The target was a bacterial STAS domain-containing protein.

Target sequence: MMERVPILKLGDILIISIQIDLDDQSVLSLQEDLAGRVVATGARGVIIDITAVEIIDSFIGRMLATIAAMCRLLDADTVVVGMRPAVAITLVELGLSLGGVRTALDLEKGVAALEHVRGRGATR

Starting nanobody, numbered sequentially along the chain: QLQLVESGGGLVQAGGSMRLSCAASGSIRSVVTGWHRQAPGKQRELVAAILGSKTFYDDSVKGRFTISRDNTKNTVYLQMNSLKVEDTAVYYCARVDPTELGEIYWGQGTQVTVSS

The predicted pose of the binder on its target:
């Protein structure tokens, strides 16, 4: 088993940080761990921090899209933070729109984005 | 192109049992399969999900519903026991395929009606 990606919790939001040296088994383990934590904690949001990602390829892009779709299937919203301009351009060039995934500059803004959506949905 | 086909829905008396099936038309490596339901006038809600050997349930169905998978048939099941009138809804199967840009595939839905 490869090393597990840590999953941090801040209130009802889960936070993961992506490293560029993930392999297929590490990605599978992350997906399982994250799914389990989303359901077990009732997390309504997941922040994916890619600050450490300077260069993105199709593997990382597909991983991000898959995690976002998995979280959406489990009724959790996803925000990507720390996306560098060059990374954003490369995602567009690869055709990876990360459909339905919001982006934010940093963790603070990512939390705010998730709270805004939740606040509107919480009104009776 | 991947298609999901739900089956097994219908009319059942309260207290009864029913099994839903979700079969894929092609081979996929599914990351997670889930069942959602939408009752009349309500929002769609997650009922159950399965990822590998791990299963997850909404509190309203825990202990009554069981999700399982048969990888040789590429089919996921939802066994529903001790059915209640409030379980009446359209049930949707959904799967995530990591090889298709993390795309979610949704079924057409199958009606489950629980009569008192």

All structures and changes in binding were computational predictions, and none was checked by experiment.

With the swap G102P in the binder's CDR3, predicted engagement of the target intensified. Glycine had only grazed target A65, T66 and A69, whereas proline rested against A65 and T66. Its ring adds nonpolar surface and restricts the backbone, either of which may have helped. The binder also shifted, bringing its V32 against target L74 and drawing its F56 off target A35 and G36. This variant became the parent sequence.

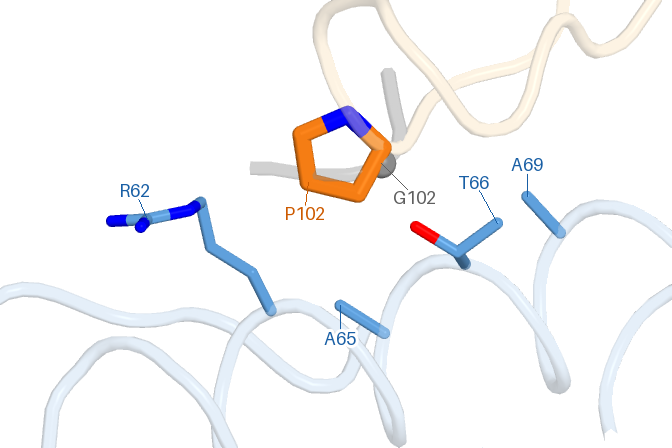
G102P beside target R62, A65, T66 and A69, with the old side chain in gray, the new in orange and target residues in blue. The close-ups each come from a single predicted structure, whose polar contacts are dashed; the text follows the consensus of the predictions, so the two can differ.

What A94M and P98G did to predicted binding, relative to the parent sequence, was reduce it sharply. These CDR3 residues had lain against target L73 and M70 respectively, and the variant could not be placed reliably. Methionine may have crowded L73, or glycine may have loosened the loop. Neither swap was kept.

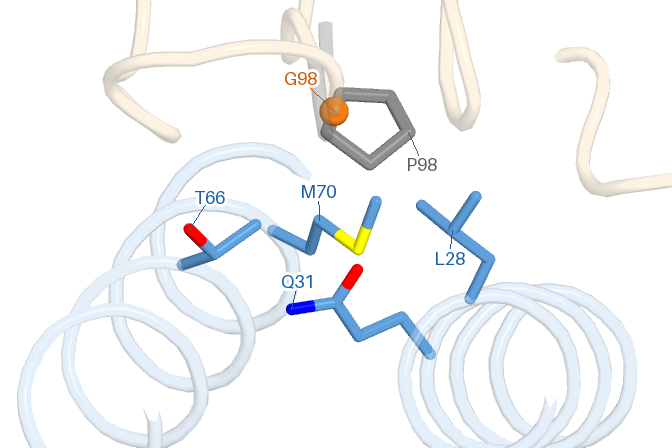
P98G, laid onto the parent's pose, near target Q31, T66 and M70.

Here is what S30H in CDR1 and A49M in CDR2 did to this binder: they greatly lowered its computed affinity. Position 30 lost a faint contact with target E32. Methionine pressed on target L74, which alanine had only brushed, but the binder moved, separating its V32 from L74 and breaking the hydrogen bond from its L46 backbone to target D75. The parent sequence stood.

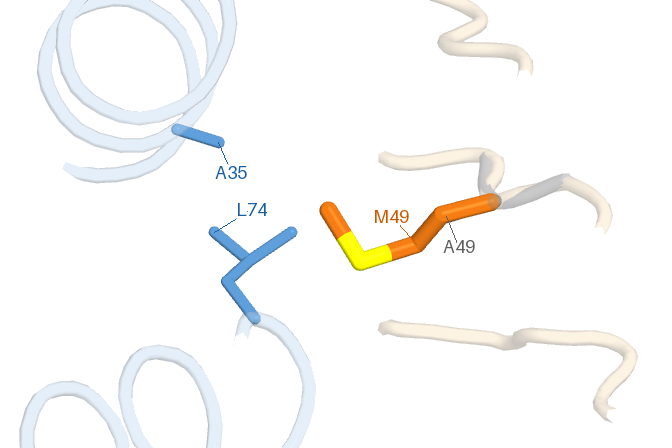
A49M near target A35 and L74, with the parent laid onto the new pose.

Introducing V96W and P102F into CDR3 gave a steep decline in predicted binding. Binder V96 had sat against target A69, M70 and L73, and P102 against A65 and T66. No dependable pose emerged, perhaps because two large rings could not both fit along that helix. The pair was dropped.

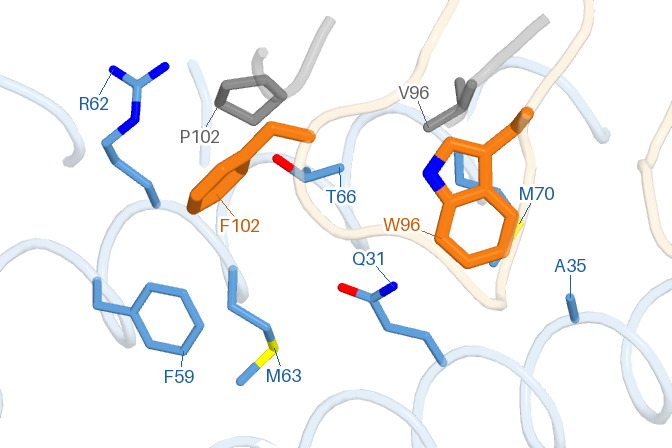
V96W and P102F among target residues including R62, M63, T66 and M70.

Modelled engagement by the I104W variant waned severely. In CDR3, isoleucine had fitted against target A69, R72 and L73, while tryptophan left the binder's position uncertain. This lone swap, which was discarded, suggested that the site lacked room for a broad, rigid ring.

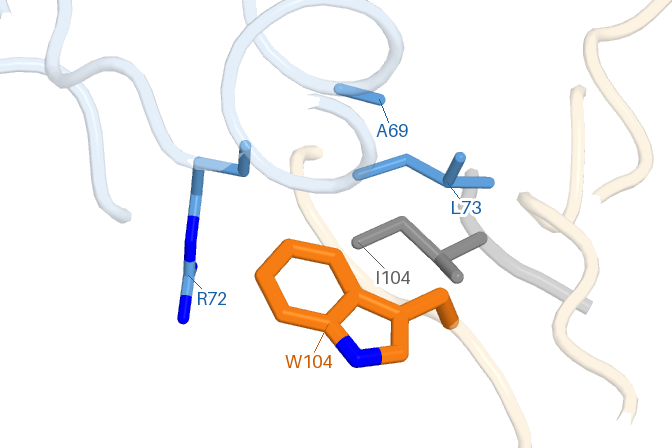
I104W with target A69, R72 and L73.

What the CDR3 swaps V96D and E103Q did to expected binding was weaken it greatly. Aspartate retained only a trace of valine's contact with target L73 and none with A69 or M70, glutamine lost a light touch on A69, and the pose moved. Placing a carboxylate against nonpolar surface means shedding water without compensation, a plausible cause although V96D was not tried alone. Both were set aside.

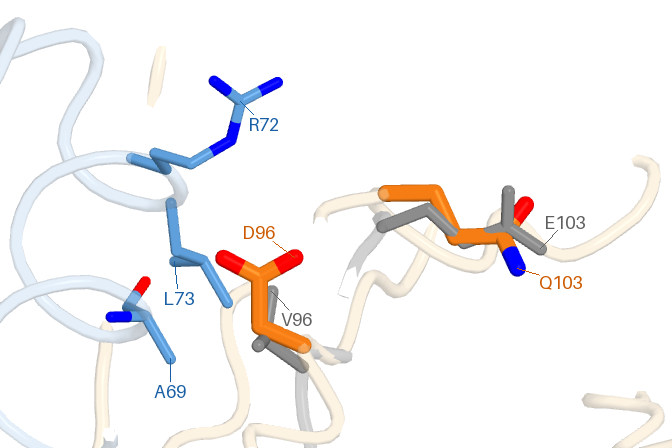
V96D and E103Q near target A69, R72 and L73, with the parent laid onto the new pose.

Here is what R95N and V96Y did in CDR3: they left predicted affinity about the same. Position 95 skimmed target L73 either way. Tyrosine preserved valine's contacts and reached target T66, while binder P98 came away from target M70. An aromatic ring could evidently fit at 96, with gains and losses perhaps cancelling, but the parent sequence was retained.

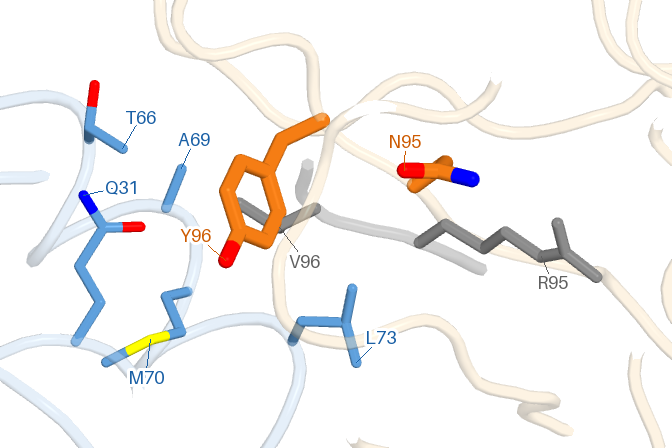
V96Y and R95N with target T66, A69, M70 and L73.

Introducing A49M alone brought a decline in computed binding, and it was not kept. Again the methionine met target L74, the pose shifted, and binder V32 and L46 lost their holds on target L74 and D75 respectively. The longer side chain seemed to displace more useful contacts than it made. The loss had been larger alongside S30H, suggesting that histidine carried its own cost.

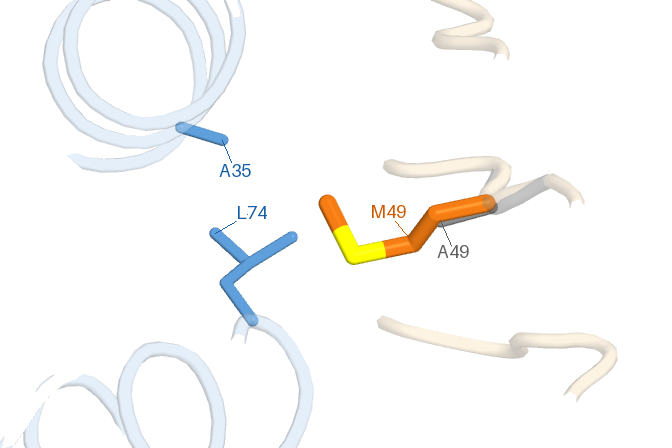
A49M beside target A35 and L74, with the parent superimposed on the variant's pose.

Predicted engagement by the T99S variant persisted essentially unchanged. This CDR3 threonine had no stable partner, and serine came only just within reach of target R62. Removing a methyl group at the edge of the interface apparently mattered little, and threonine stayed.

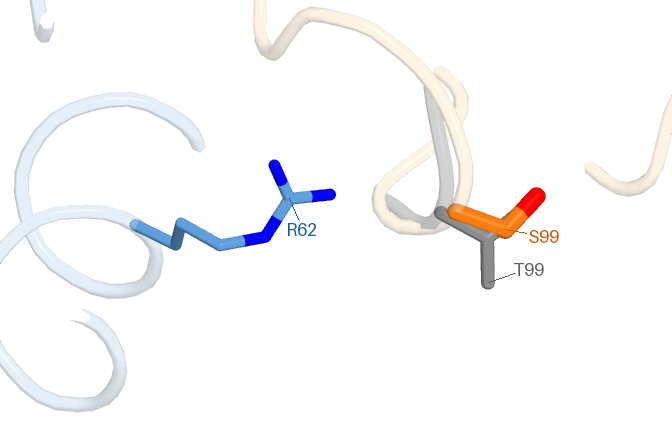
T99S near target R62, with the parent laid onto the new pose.

What V96L and P98N did to modelled binding was improve it. Leucine kept this part of CDR3 nonpolar against target A69 and M70, though it let go of L73. Position 98 traded contact with M70 for a hydrogen bond between its backbone and target R62. As the pose adjusted, binder V31 met target T66, and binder L51 met target Q31 and M70. Neither swap could be credited separately, and both entered the parent sequence.

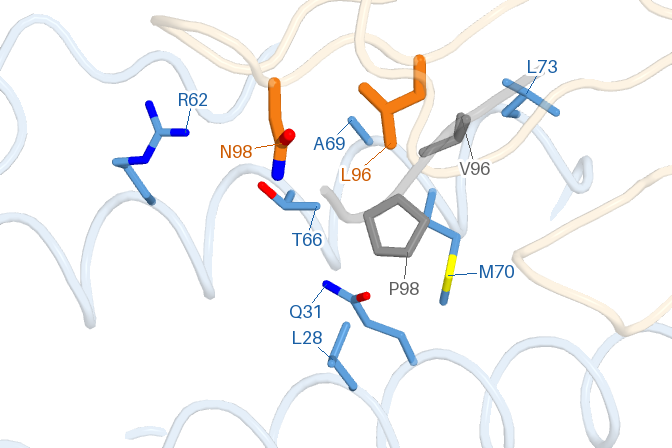
V96L and P98N with target R62, T66, A69, M70 and L73.

Here is what R95Y, N98Q and L101S, all in CDR3, did together: they lowered predicted affinity. Position 95 remained at the fringe of target L73. Glutamine lost the backbone hydrogen bond to target R62, and serine gave up leucine's nonpolar contact with the target's L96. Either loss might have contributed, and none of the swaps was adopted.

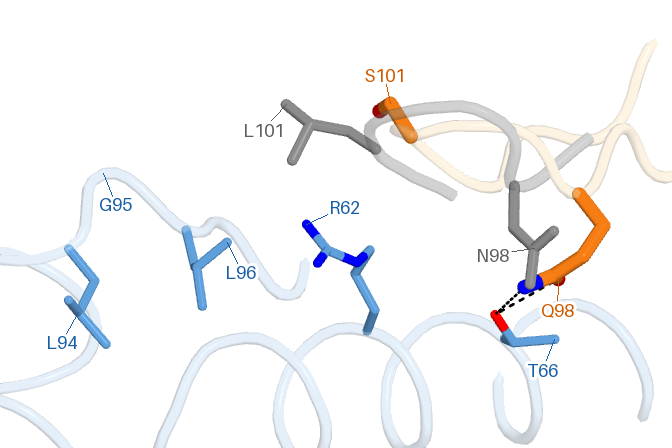
N98Q and L101S near target R62, T66 and L96.

Introducing V32M and T33S in CDR1, with L101P in CDR3, yielded an improvement in expected binding. The flexible methionine covered target L74 as well as M70 and L73, and serine lightly touched L73. Proline abandoned the target's L96, so that contact appeared dispensable. Binder N98 lost its backbone hydrogen bond to target R62, but binder E100 formed a salt bridge with that arginine. Wider nonpolar coverage and the charge pair were plausible gains, and all three swaps were carried forward.

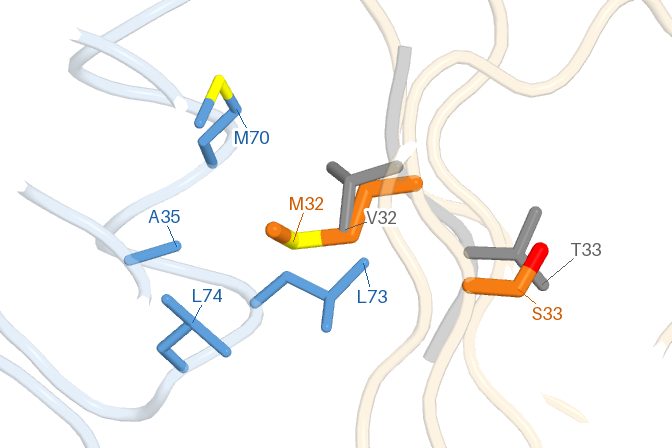
V32M and T33S with target A35, M70, L73 and L74.

Computed engagement by the I104V variant held about level. The shorter CDR3 side chain still lay on target A69 and L73 but no longer reached R72. At target D75, binder H36 gained contact while binder L46 lost its hydrogen bond. A smaller branched residue seemed adequate, though the parent sequence kept isoleucine.

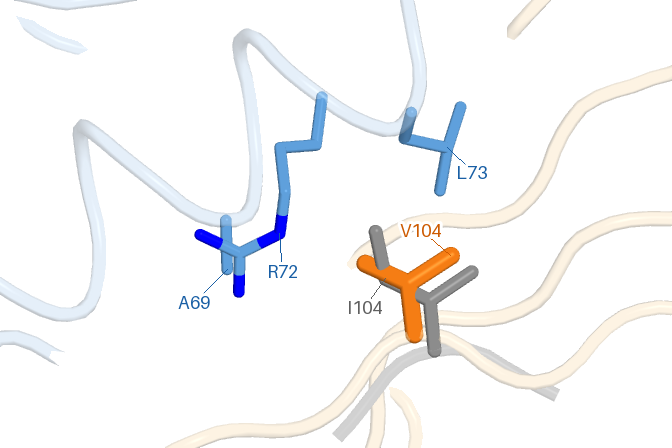
I104V beside target A69, R72 and L73.

What F56D did to predicted binding was reduce it. The CDR2 phenylalanine had spread across target A35, G36 and V39, whereas aspartate met only V39, and binder L46 lost its hydrogen bond to target D75. Alanine and glycine leave a shallow surface on a helix, which probably suited a flat ring better than a short, charged group. Phenylalanine remained.

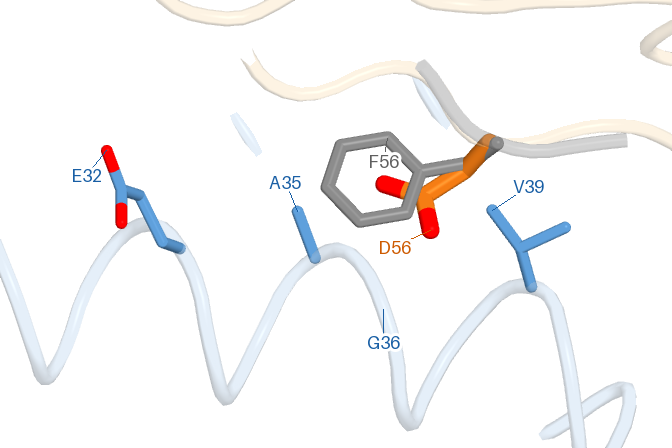
F56D with target E32, A35, G36 and V39.

Here is what F56K in CDR2, with L96F and T99Y in CDR3, did to the binder: computed affinity fell a long way. Lysine held target V39 and hydrogen-bonded to the backbone of target L74, but left A35 and G36. Binder F96 added contact with target T66, while Y99 found no lasting partner. Binder H36 lost its hydrogen bond to target D75, and binder L51 left target Q31 and E32. These scattered losses apparently outweighed the gains, and the variant was dropped.

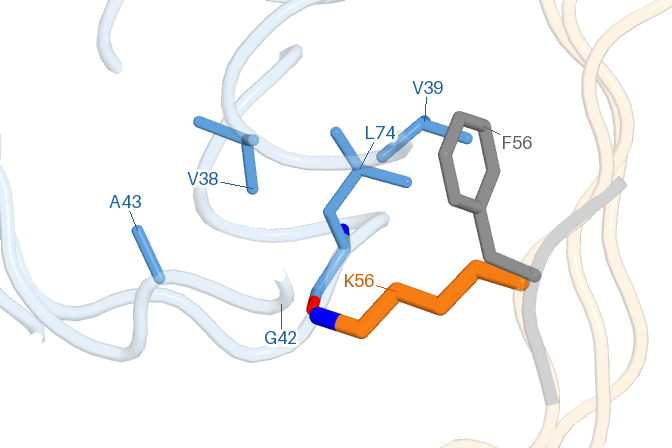
F56K near target V38, V39 and L74, with the parent laid onto the new pose.

Introducing M32F, L51R and A94V, one in each CDR, produced a decline in modelled binding. Arginine replaced leucine's packing with a hydrogen bond to target Q31 and a salt bridge to E32, and valine stayed against target L73. Phenylalanine, however, kept M70 and reached A35 on the target at the expense of L73 and L74, and binder L46 lost its bond to target D75. The new polar pairs may not have repaid those losses. The parent sequence stayed as it was.

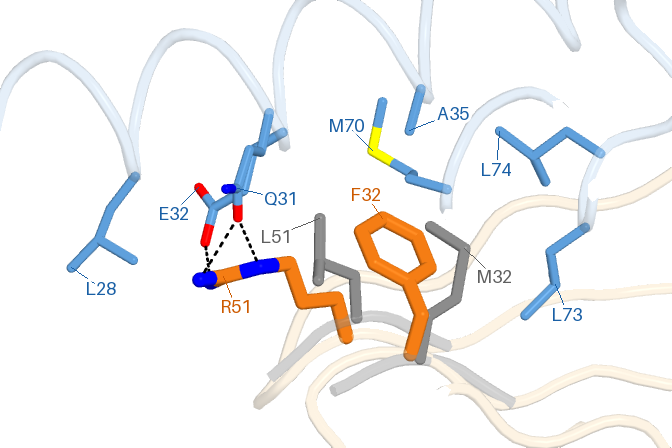
M32F and L51R with target Q31, E32, A35, M70, L73 and L74.

With V31L in CDR1 and A49R in CDR2, predicted engagement waned drastically. The original residues had made only glancing contact with target T66 and L74 respectively, and the variant gave no trustworthy pose. Crowding at position 49 would agree with the A49M result, although V31L could also have contributed. Neither was retained.

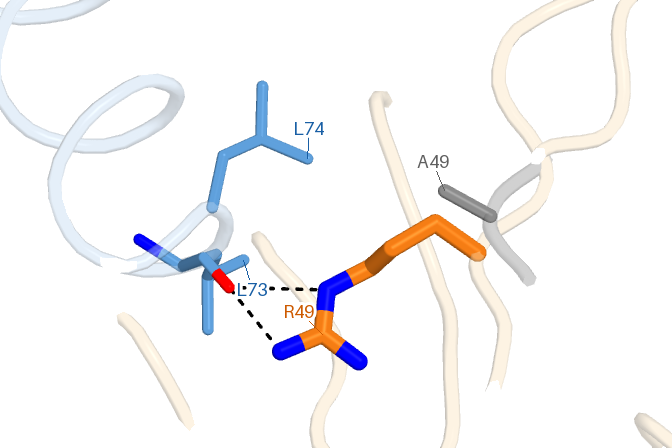
A49R beside target L73 and L74.

What E100D did to expected binding was essentially nothing. The shorter CDR3 acid lost glutamate's packing against target R62 but preserved the salt bridge, suggesting that charge mattered more than length. Glutamate was kept.

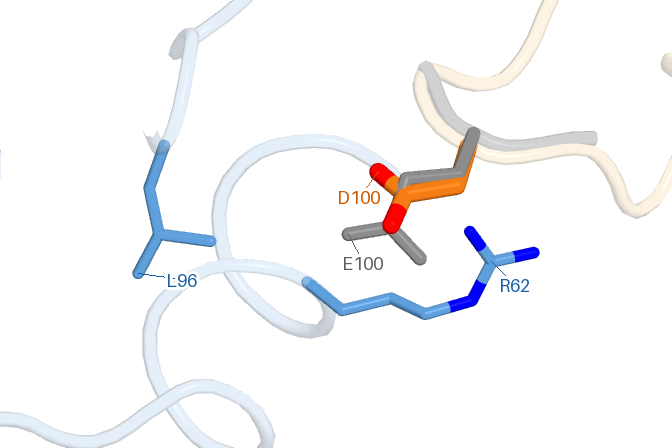
E100D with target R62 and L96.

The best design overall carried V32M, T33S, V96L, P98N, L101P and G102P. It had a confidently modelled interface and was predicted to bind far better than the starting nanobody.

Final sequence: QLQLVESGGGLVQAGGSMRLSCAASGSIRSVMSGWHRQAPGKQRELVAAILGSKTFYDDSVKGRFTISRDNTKNTVYLQMNSLKVEDTAVYYCARLDNTEPPEIYWGQGTQVTVSS

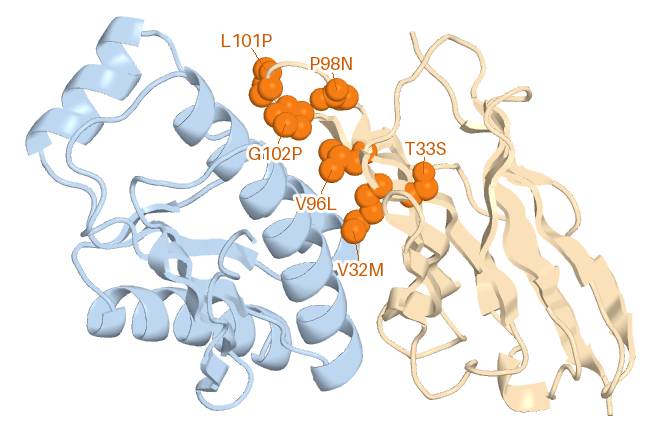
The final complex, with the target in pale blue, the binder in pale orange and side chains that differ from the start as orange spheres.

The predictions favored a binder that covered the target's nonpolar patch at A69, M70, L73 and L74 with mostly aliphatic side chains: flexible M32, small A94, leucine at 96, and isoleucine or valine at 104. Beside that patch, they favored proline at binder position 102 against target A65, the only gain traced to a single swap, and an aromatic ring at 56 over target A35, G36 and V39. Binder L51 and K54 extended the interface to target E32.

Polar contacts bordered this core. Binder framework residue H36 hydrogen-bonded to target D75 and the L73 backbone, and the binder's L46 backbone also bonded to D75. Target R62 was met by a hydrogen bond from binder N98 and an acid at 100, where glutamate and aspartate served about equally.

The predictions argued against enlarging binder A49, placing tryptophan at 104 or putting a charge at 56. Less certainly, because the swaps came in combination, they disfavored an acid at 96, phenylalanine at 32 or 102, and methionine at 94. Above all, they favored side chains that fitted the available space, since a new contact often came at the expense of those around it.